The target is aspartate decarboxylase from Fluviicola: MINLLKSKIQELVVSESSLDYPGSISLPIELIRMANLTEFEQVFVNNKTSGARISTYVVLSKQNGFVSLNGAASHHFKKGDIIHVLSYRMVDEAEAPRFRPTLVRANDKNEVIEAIPYFI

The starting binder is a nanobody (VHH) of 120 residues: QVKLQQSGGGLVQPGGSLRLSCAASESISSFRTMGWYRQAPGNQRELVATIFSDGFTYYADSVKGRFTISRDNAKNTVYLQMNNLEPGDTAVYYCNLFGYIDDIVQVNYWGQGTQVTVSS

The site combines helical residues of the target (Ile29, Glu30, Arg33, Met34, Glu95, Arg98), a loop from Phe99 to Pro101, and a strand from Glu111 to Pro117. The binder's CDR2 faces the first of these helices, its framework lies along the strand, and its CDR3 reaches the loop and the second helix. Residues are numbered sequentially along each chain, not by an antibody scheme.

All structures and binding effects here are computed, not measured, and may be mistaken. Each variant is compared with the parent, the best design so far.

We begin in CDR2, where the binder's Tyr58 rests against the target's Glu30, and change tyrosine 58 to alanine. With this edit, the predicted association with the target seems to hold, and the parent stays. Alanine still touches Glu30, although the binder's Arg32 loses a hydrogen bond to the target's Asn36. The aromatic ring apparently contributes little on balance.

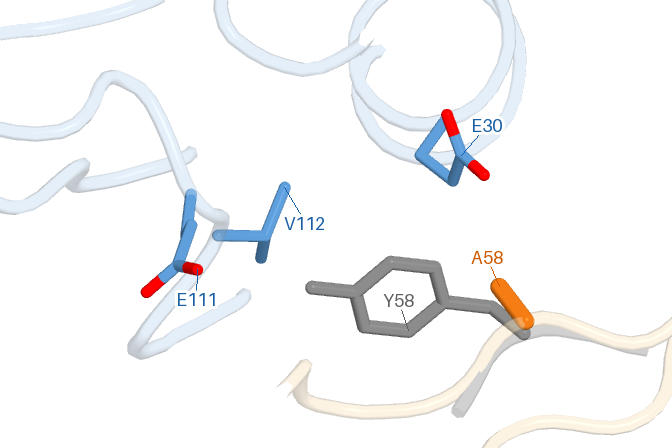
Tyrosine 58 to alanine near the target's Glu30, Glu111 and Val112, with the old side chain gray, the new one orange and target residues blue. The close-ups each come from a single predicted structure, whose polar contacts are dashed; the discussion ignores those that don't recur across predictions.

At the same position beside Glu30, we try tyrosine 58 to aspartate. Binding drops sharply, per the model, and the edit is set aside. No reliable bound arrangement emerges, so there are no new contacts to read. A plausible cause is repulsion between the new carboxylate and the target's Glu30 and Glu111.

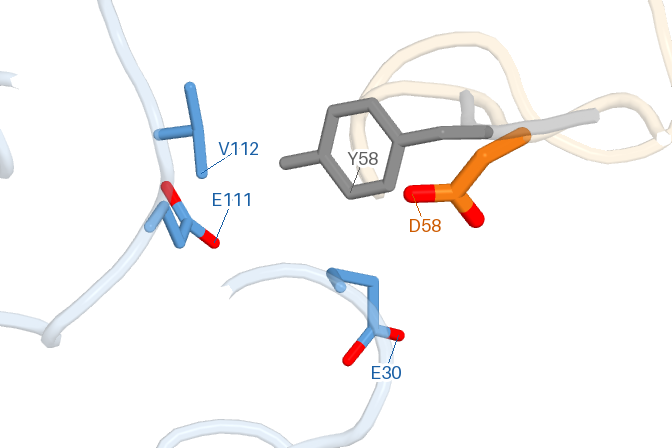
Tyrosine 58 to aspartate, laid onto the parent's pose, with the target's Glu30, Glu111 and Val112.

The opposite charge faces Glu30 when we change tyrosine 58 to arginine. The predicted hold on the target is much looser, again without a dependable model of the complex. Repulsion from glutamates cannot explain this result. Since alanine is tolerated, the broader inference is that this spot accommodates charge of either sign poorly.

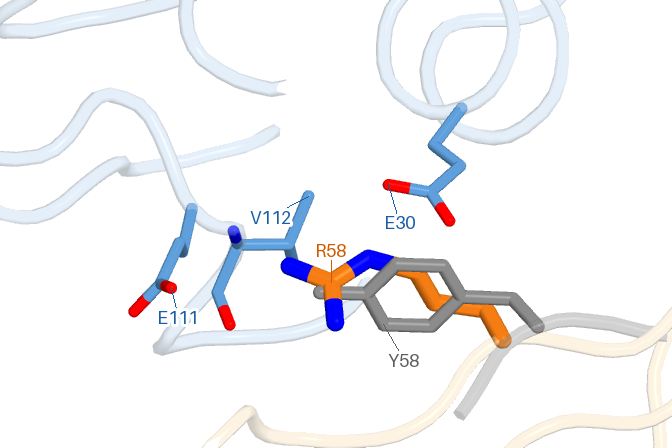
Tyrosine 58 to arginine, shown with the target's Glu30, Glu111 and Val112.

In CDR3, the binder's Val105 leans on the target's Arg98. Changing valine 105 to tyrosine moves predicted binding essentially nowhere, and the parent stays. The tyrosine trades that packing for a hydrogen bond to the target's Glu95. Elsewhere, the binder's Gln44 gains a hydrogen bond to the target's Arg105, while the bond from binder Arg32 to target Asn36 disappears. The gains and losses may simply cancel.

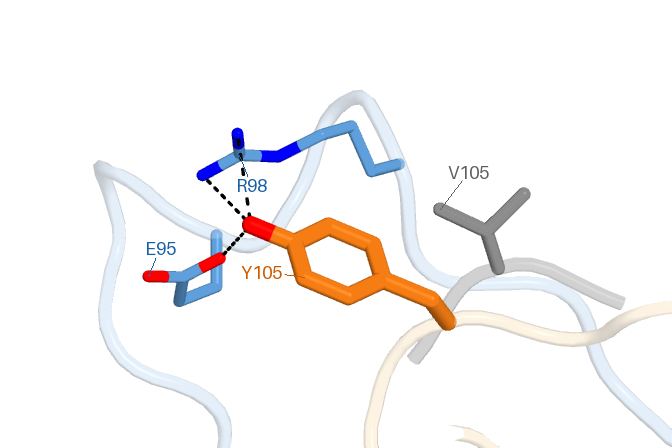
Valine 105 to tyrosine, shown with the target's Glu95 and Arg98.

The binder's Thr50, in CDR2, sits against the target's Met34. Relative to the parent, threonine 50 to aspartate is predicted to strongly disfavor complex formation. The model cannot place this variant with confidence. A carboxylate pressed against methionine would shed water without gaining a charged partner, which is the likely cost.

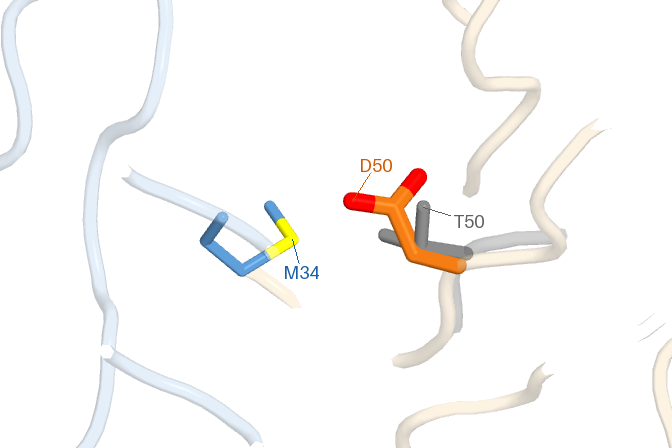
Threonine 50 to aspartate, shown with the target's Met34.

Also in CDR2, the binder's Phe56 covers the target's Ile29 and Arg33. Changing phenylalanine 56 to aspartate gives a worse predicted binder than the parent, with an uncertain position on the target. Aspartate could in principle pair with Arg33, but the binder's Asp54 already does so. The edit probably sacrifices useful nonpolar contact with the isoleucine and the arginine's long stem.

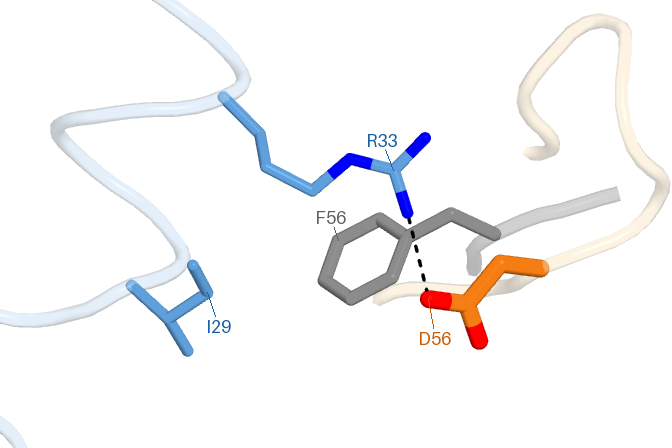
Phenylalanine 56 to aspartate, shown with the target's Ile29 and Arg33.

The binder's Gln106, in CDR3, lies against the target's Arg100 and Pro117 and hydrogen-bonds to the backbone of its Pro101. With glutamine 106 to glutamate, the predicted association deteriorates greatly, and no trustworthy complex is found. The two side chains have nearly the same shape, but glutamate lacks the amide that donates a hydrogen bond to a backbone carbonyl. That donor seems to matter more than any attraction to Arg100.

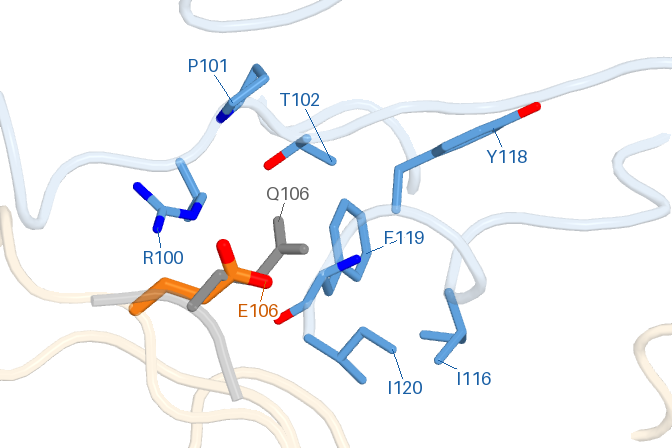
Glutamine 106 to glutamate among target residues including Arg100, Pro101, Thr102 and Ile116.

The binder's Asp103, also in CDR3, only grazes the target's Arg89. We try aspartate 103 to tryptophan, and binding drops, per the model, leaving the bound arrangement unresolved. So faint a contact does not readily explain the loss. The edit may remove a longer-range attraction to Arg89, or the large ring may disturb the loop.

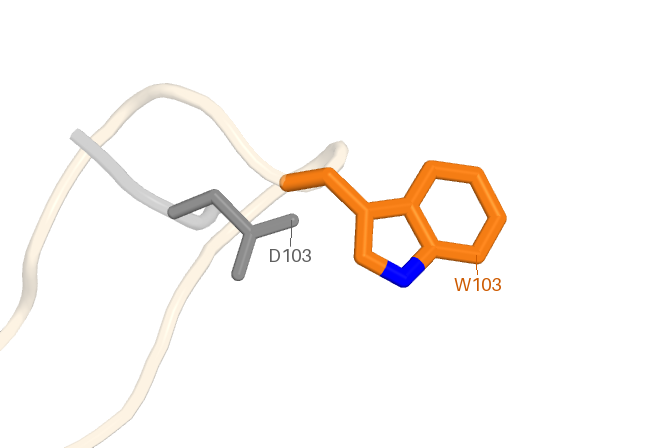
Aspartate 103 to tryptophan, with no target residue close enough to be drawn.

We return to the ring over the target's Ile29 and Arg33 and change phenylalanine 56 to lysine. The predicted hold is much looser, and the binder has no well-defined placement. Both charged replacements remove the ring, suggesting that its packing is valuable. Lysine also brings positive charge toward Arg33, which may be why it fares worse than aspartate.

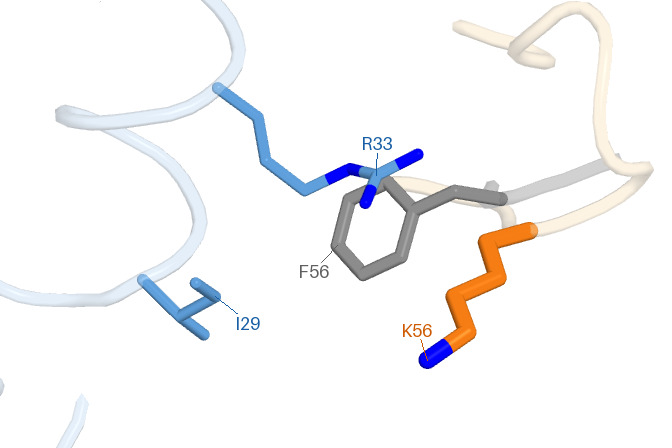
Phenylalanine 56 to lysine, shown with the target's Ile29 and Arg33.

Near the end of CDR3, the binder's Asn108 touches the target's Pro117. Changing asparagine 108 to tryptophan leaves predicted binding about where it was, so the edit is not kept. The indole maintains contact with Pro117 and also reaches the target's Phe119. There is apparently room for bulk here, but added contact need not bring added benefit.

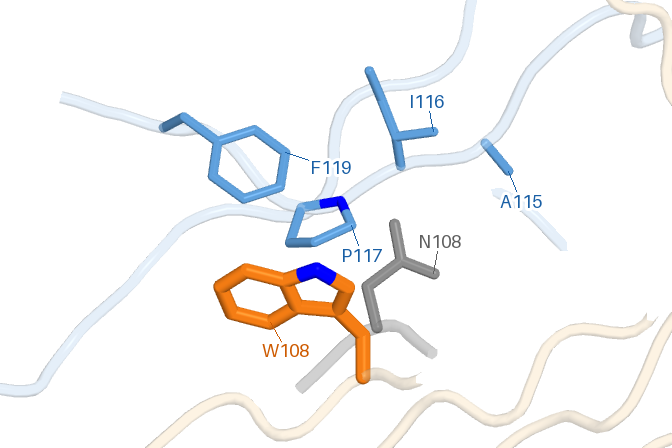
Asparagine 108 to tryptophan beside the target's Ala115, Ile116, Pro117 and Phe119.

The binder's Asp102, in CDR3, just brushes the target's Arg98. Relative to the parent, aspartate 102 to arginine seems to leave modelled complex formation unaffected, and the parent stays. The new arginine makes no lasting contact with the target. It can probably turn toward solvent, softening the effect of the charge reversal.

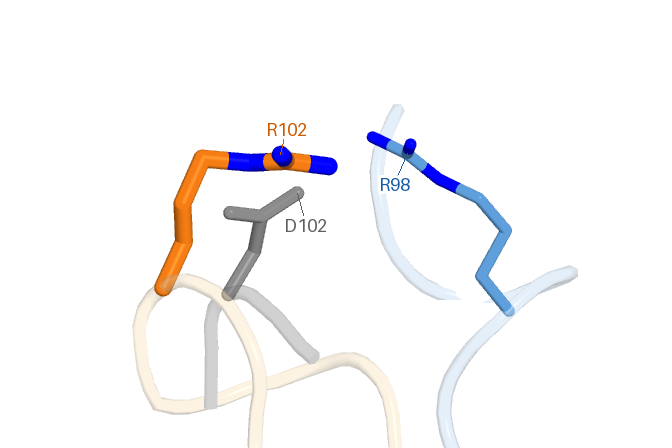
Aspartate 102 to arginine, shown with the target's Arg98.

Back in CDR2, where the binder's ring meets the target's Glu30, we change tyrosine 58 to serine. This variant is a better predicted binder and becomes the parent. Serine makes only glancing contact with Glu30, so no new bond accounts for the gain. A small, neutral, polar residue may suit this acidic neighborhood, avoiding the charge of aspartate or arginine while being more easily hydrated than alanine.

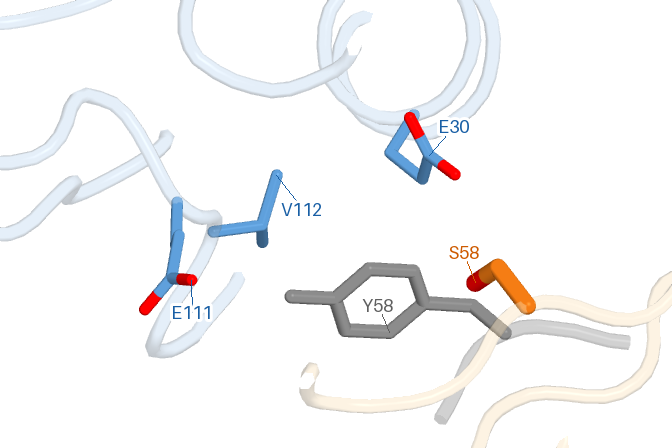
Tyrosine 58 to serine, shown with the target's Glu30, Glu111 and Val112.

The binder's Ile101, in CDR3, has no persistent contact with the target. With isoleucine 101 to proline, the predicted association improves, and the edit is carried forward alongside Ser58. Proline makes no steady contact either. However, the binder's Phe98 now packs against the target's Ile116 and Pro117, and the binder's Arg32 gains a hydrogen bond to the backbone of target Arg33. Proline restricts backbone rotation, so it may hold CDR3 in a shape that presents its neighbors well.

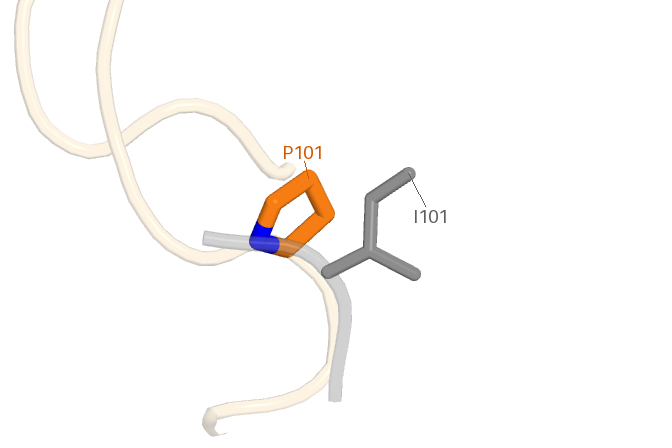
Isoleucine 101 to proline, with no target residue near enough to be shown.

At the CDR3 position that leans on the target's Arg98, we try valine 105 to threonine. Binding rises, per the model, and the new parent carries Ser58, Pro101 and Thr105. Threonine hydrogen-bonds to Arg98, while the binder's Arg32 loses its bond to the backbone of target Arg33. Threonine keeps valine's branched shape and swaps a methyl for a hydroxyl. It likely helps by adding a polar bond while staying with Arg98, whereas the longer tyrosine reached to Glu95 instead.

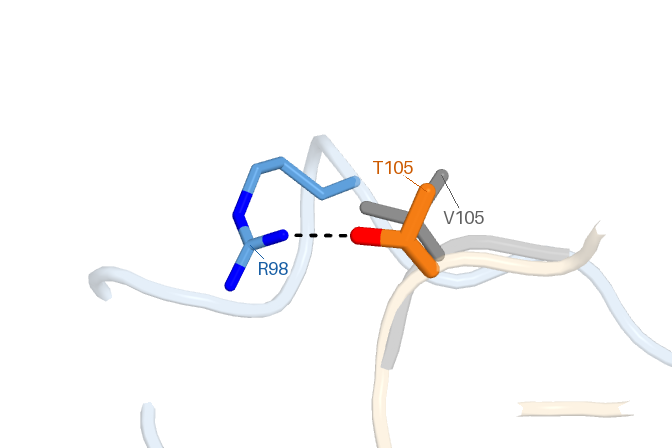
Valine 105 to threonine, shown with the target's Arg98.

The binder's Phe52, in CDR2, lies across the target's Arg33 and Met34. We change phenylalanine 52 to proline. The predicted hold is far looser, with no credible bound structure, and the edit is discarded. Proline both removes the aromatic surface and constrains the backbone, and this variant cannot separate the two effects.

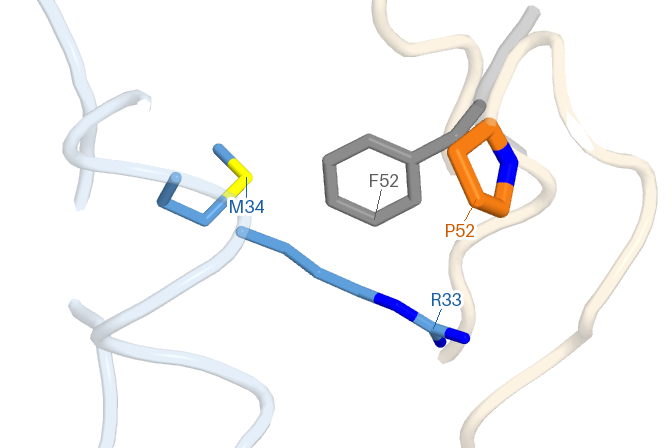
Phenylalanine 52 to proline, shown with the target's Arg33 and Met34.

In CDR3, the binder's Ile104 nestles among the target's Glu95, Arg98 and Phe99. Changing isoleucine 104 to tryptophan pushes predicted binding steeply downward, so the parent stays. Of those partners, tryptophan keeps only Glu95. The binder's Tyr100 loses its packing on target Phe99 and its bond to the backbone of target Arg100, and framework Tyr37 loses its bond to the backbone of target Ala115. The ring seems too large for this niche and probably displaces its neighbors.

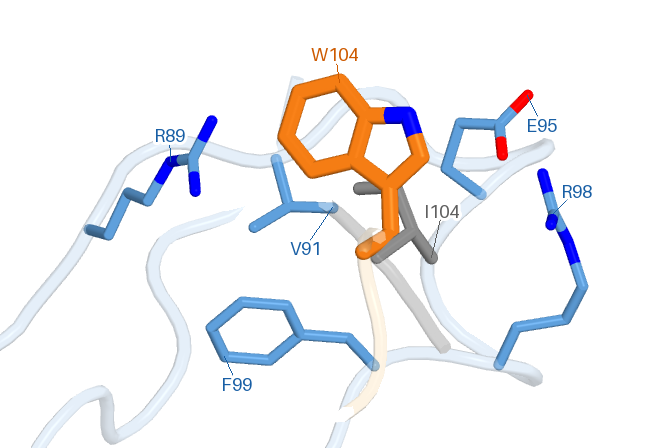
Isoleucine 104 to tryptophan among the target's Arg89, Val91, Glu95, Arg98 and Phe99.

The binder's Tyr100, in CDR3, packs on the target's Phe99 and hydrogen-bonds to the backbone of Arg100 and to both backbone and side chain of Thr102. Relative to the parent, tyrosine 100 to phenylalanine is predicted to strongly disfavor complex formation, and it is not kept. The ring gives up those contacts and settles against the target's Asn36. Binder residues Arg32, Thr33 and Gln106 pick up contacts, but framework Tyr37 and Leu47 lose their bonds to the backbone of target Ala115 and Ile113. Only a hydroxyl has been removed, which suggests that it helps position the whole binder.

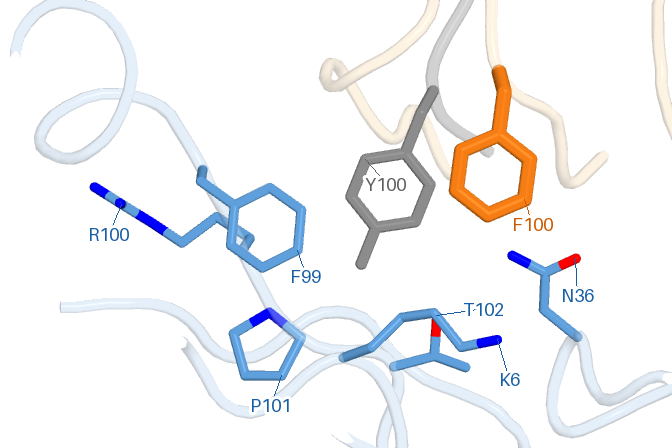
Tyrosine 100 to phenylalanine near target residues including Asn36, Phe99, Arg100 and Thr102.

The best design combines tyrosine 58 to serine, isoleucine 101 to proline and valine 105 to threonine: QVKLQQSGGGLVQPGGSLRLSCAASESISSFRTMGWYRQAPGNQRELVATIFSDGFTSYADSVKGRFTISRDNAKNTVYLQMNNLEPGDTAVYYCNLFGYPDDITQVNYWGQGTQVTVSS

It is predicted to bind far better than the starting design, and its interface is modelled with confidence. Its Asp102 and Asp103, both unedited, form salt bridges with the target's Arg98 and Arg89, respectively.

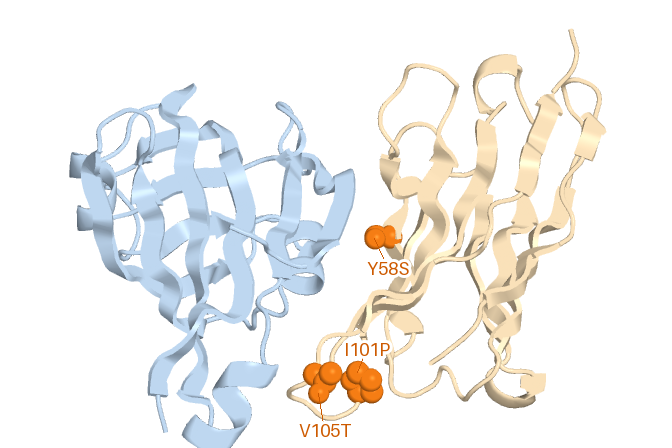
The whole final complex, with the target pale blue, the binder pale orange and the side chains that differ from the start as orange spheres.

Against this target, the predictions favor a CDR3 that satisfies the backbone around the target's Arg100 to Thr102, using the hydroxyl of binder Tyr100 and the amide of binder Gln106. They also favor a compact hydrophobic residue at binder position 104, a small hydroxyl-bearing one at 105 facing the target's Arg98, proline at 101 and the original aspartate at 103. Positions 102 and 108 look more permissive, though each was edited only in the starting design.

In CDR2, the predictions favor aromatic rings at 52 and 56 over the target's Ile29, Arg33 and Met34, uncharged threonine at 50, and a small polar residue at 58. Framework Tyr37 and Leu47 bond to the target's strand and appear worth preserving, although neither was edited. The changes to avoid are charge at binder positions 50, 56, 58 or 106, tryptophan at 103 or 104, proline at 52, and loss of the hydroxyl at 100.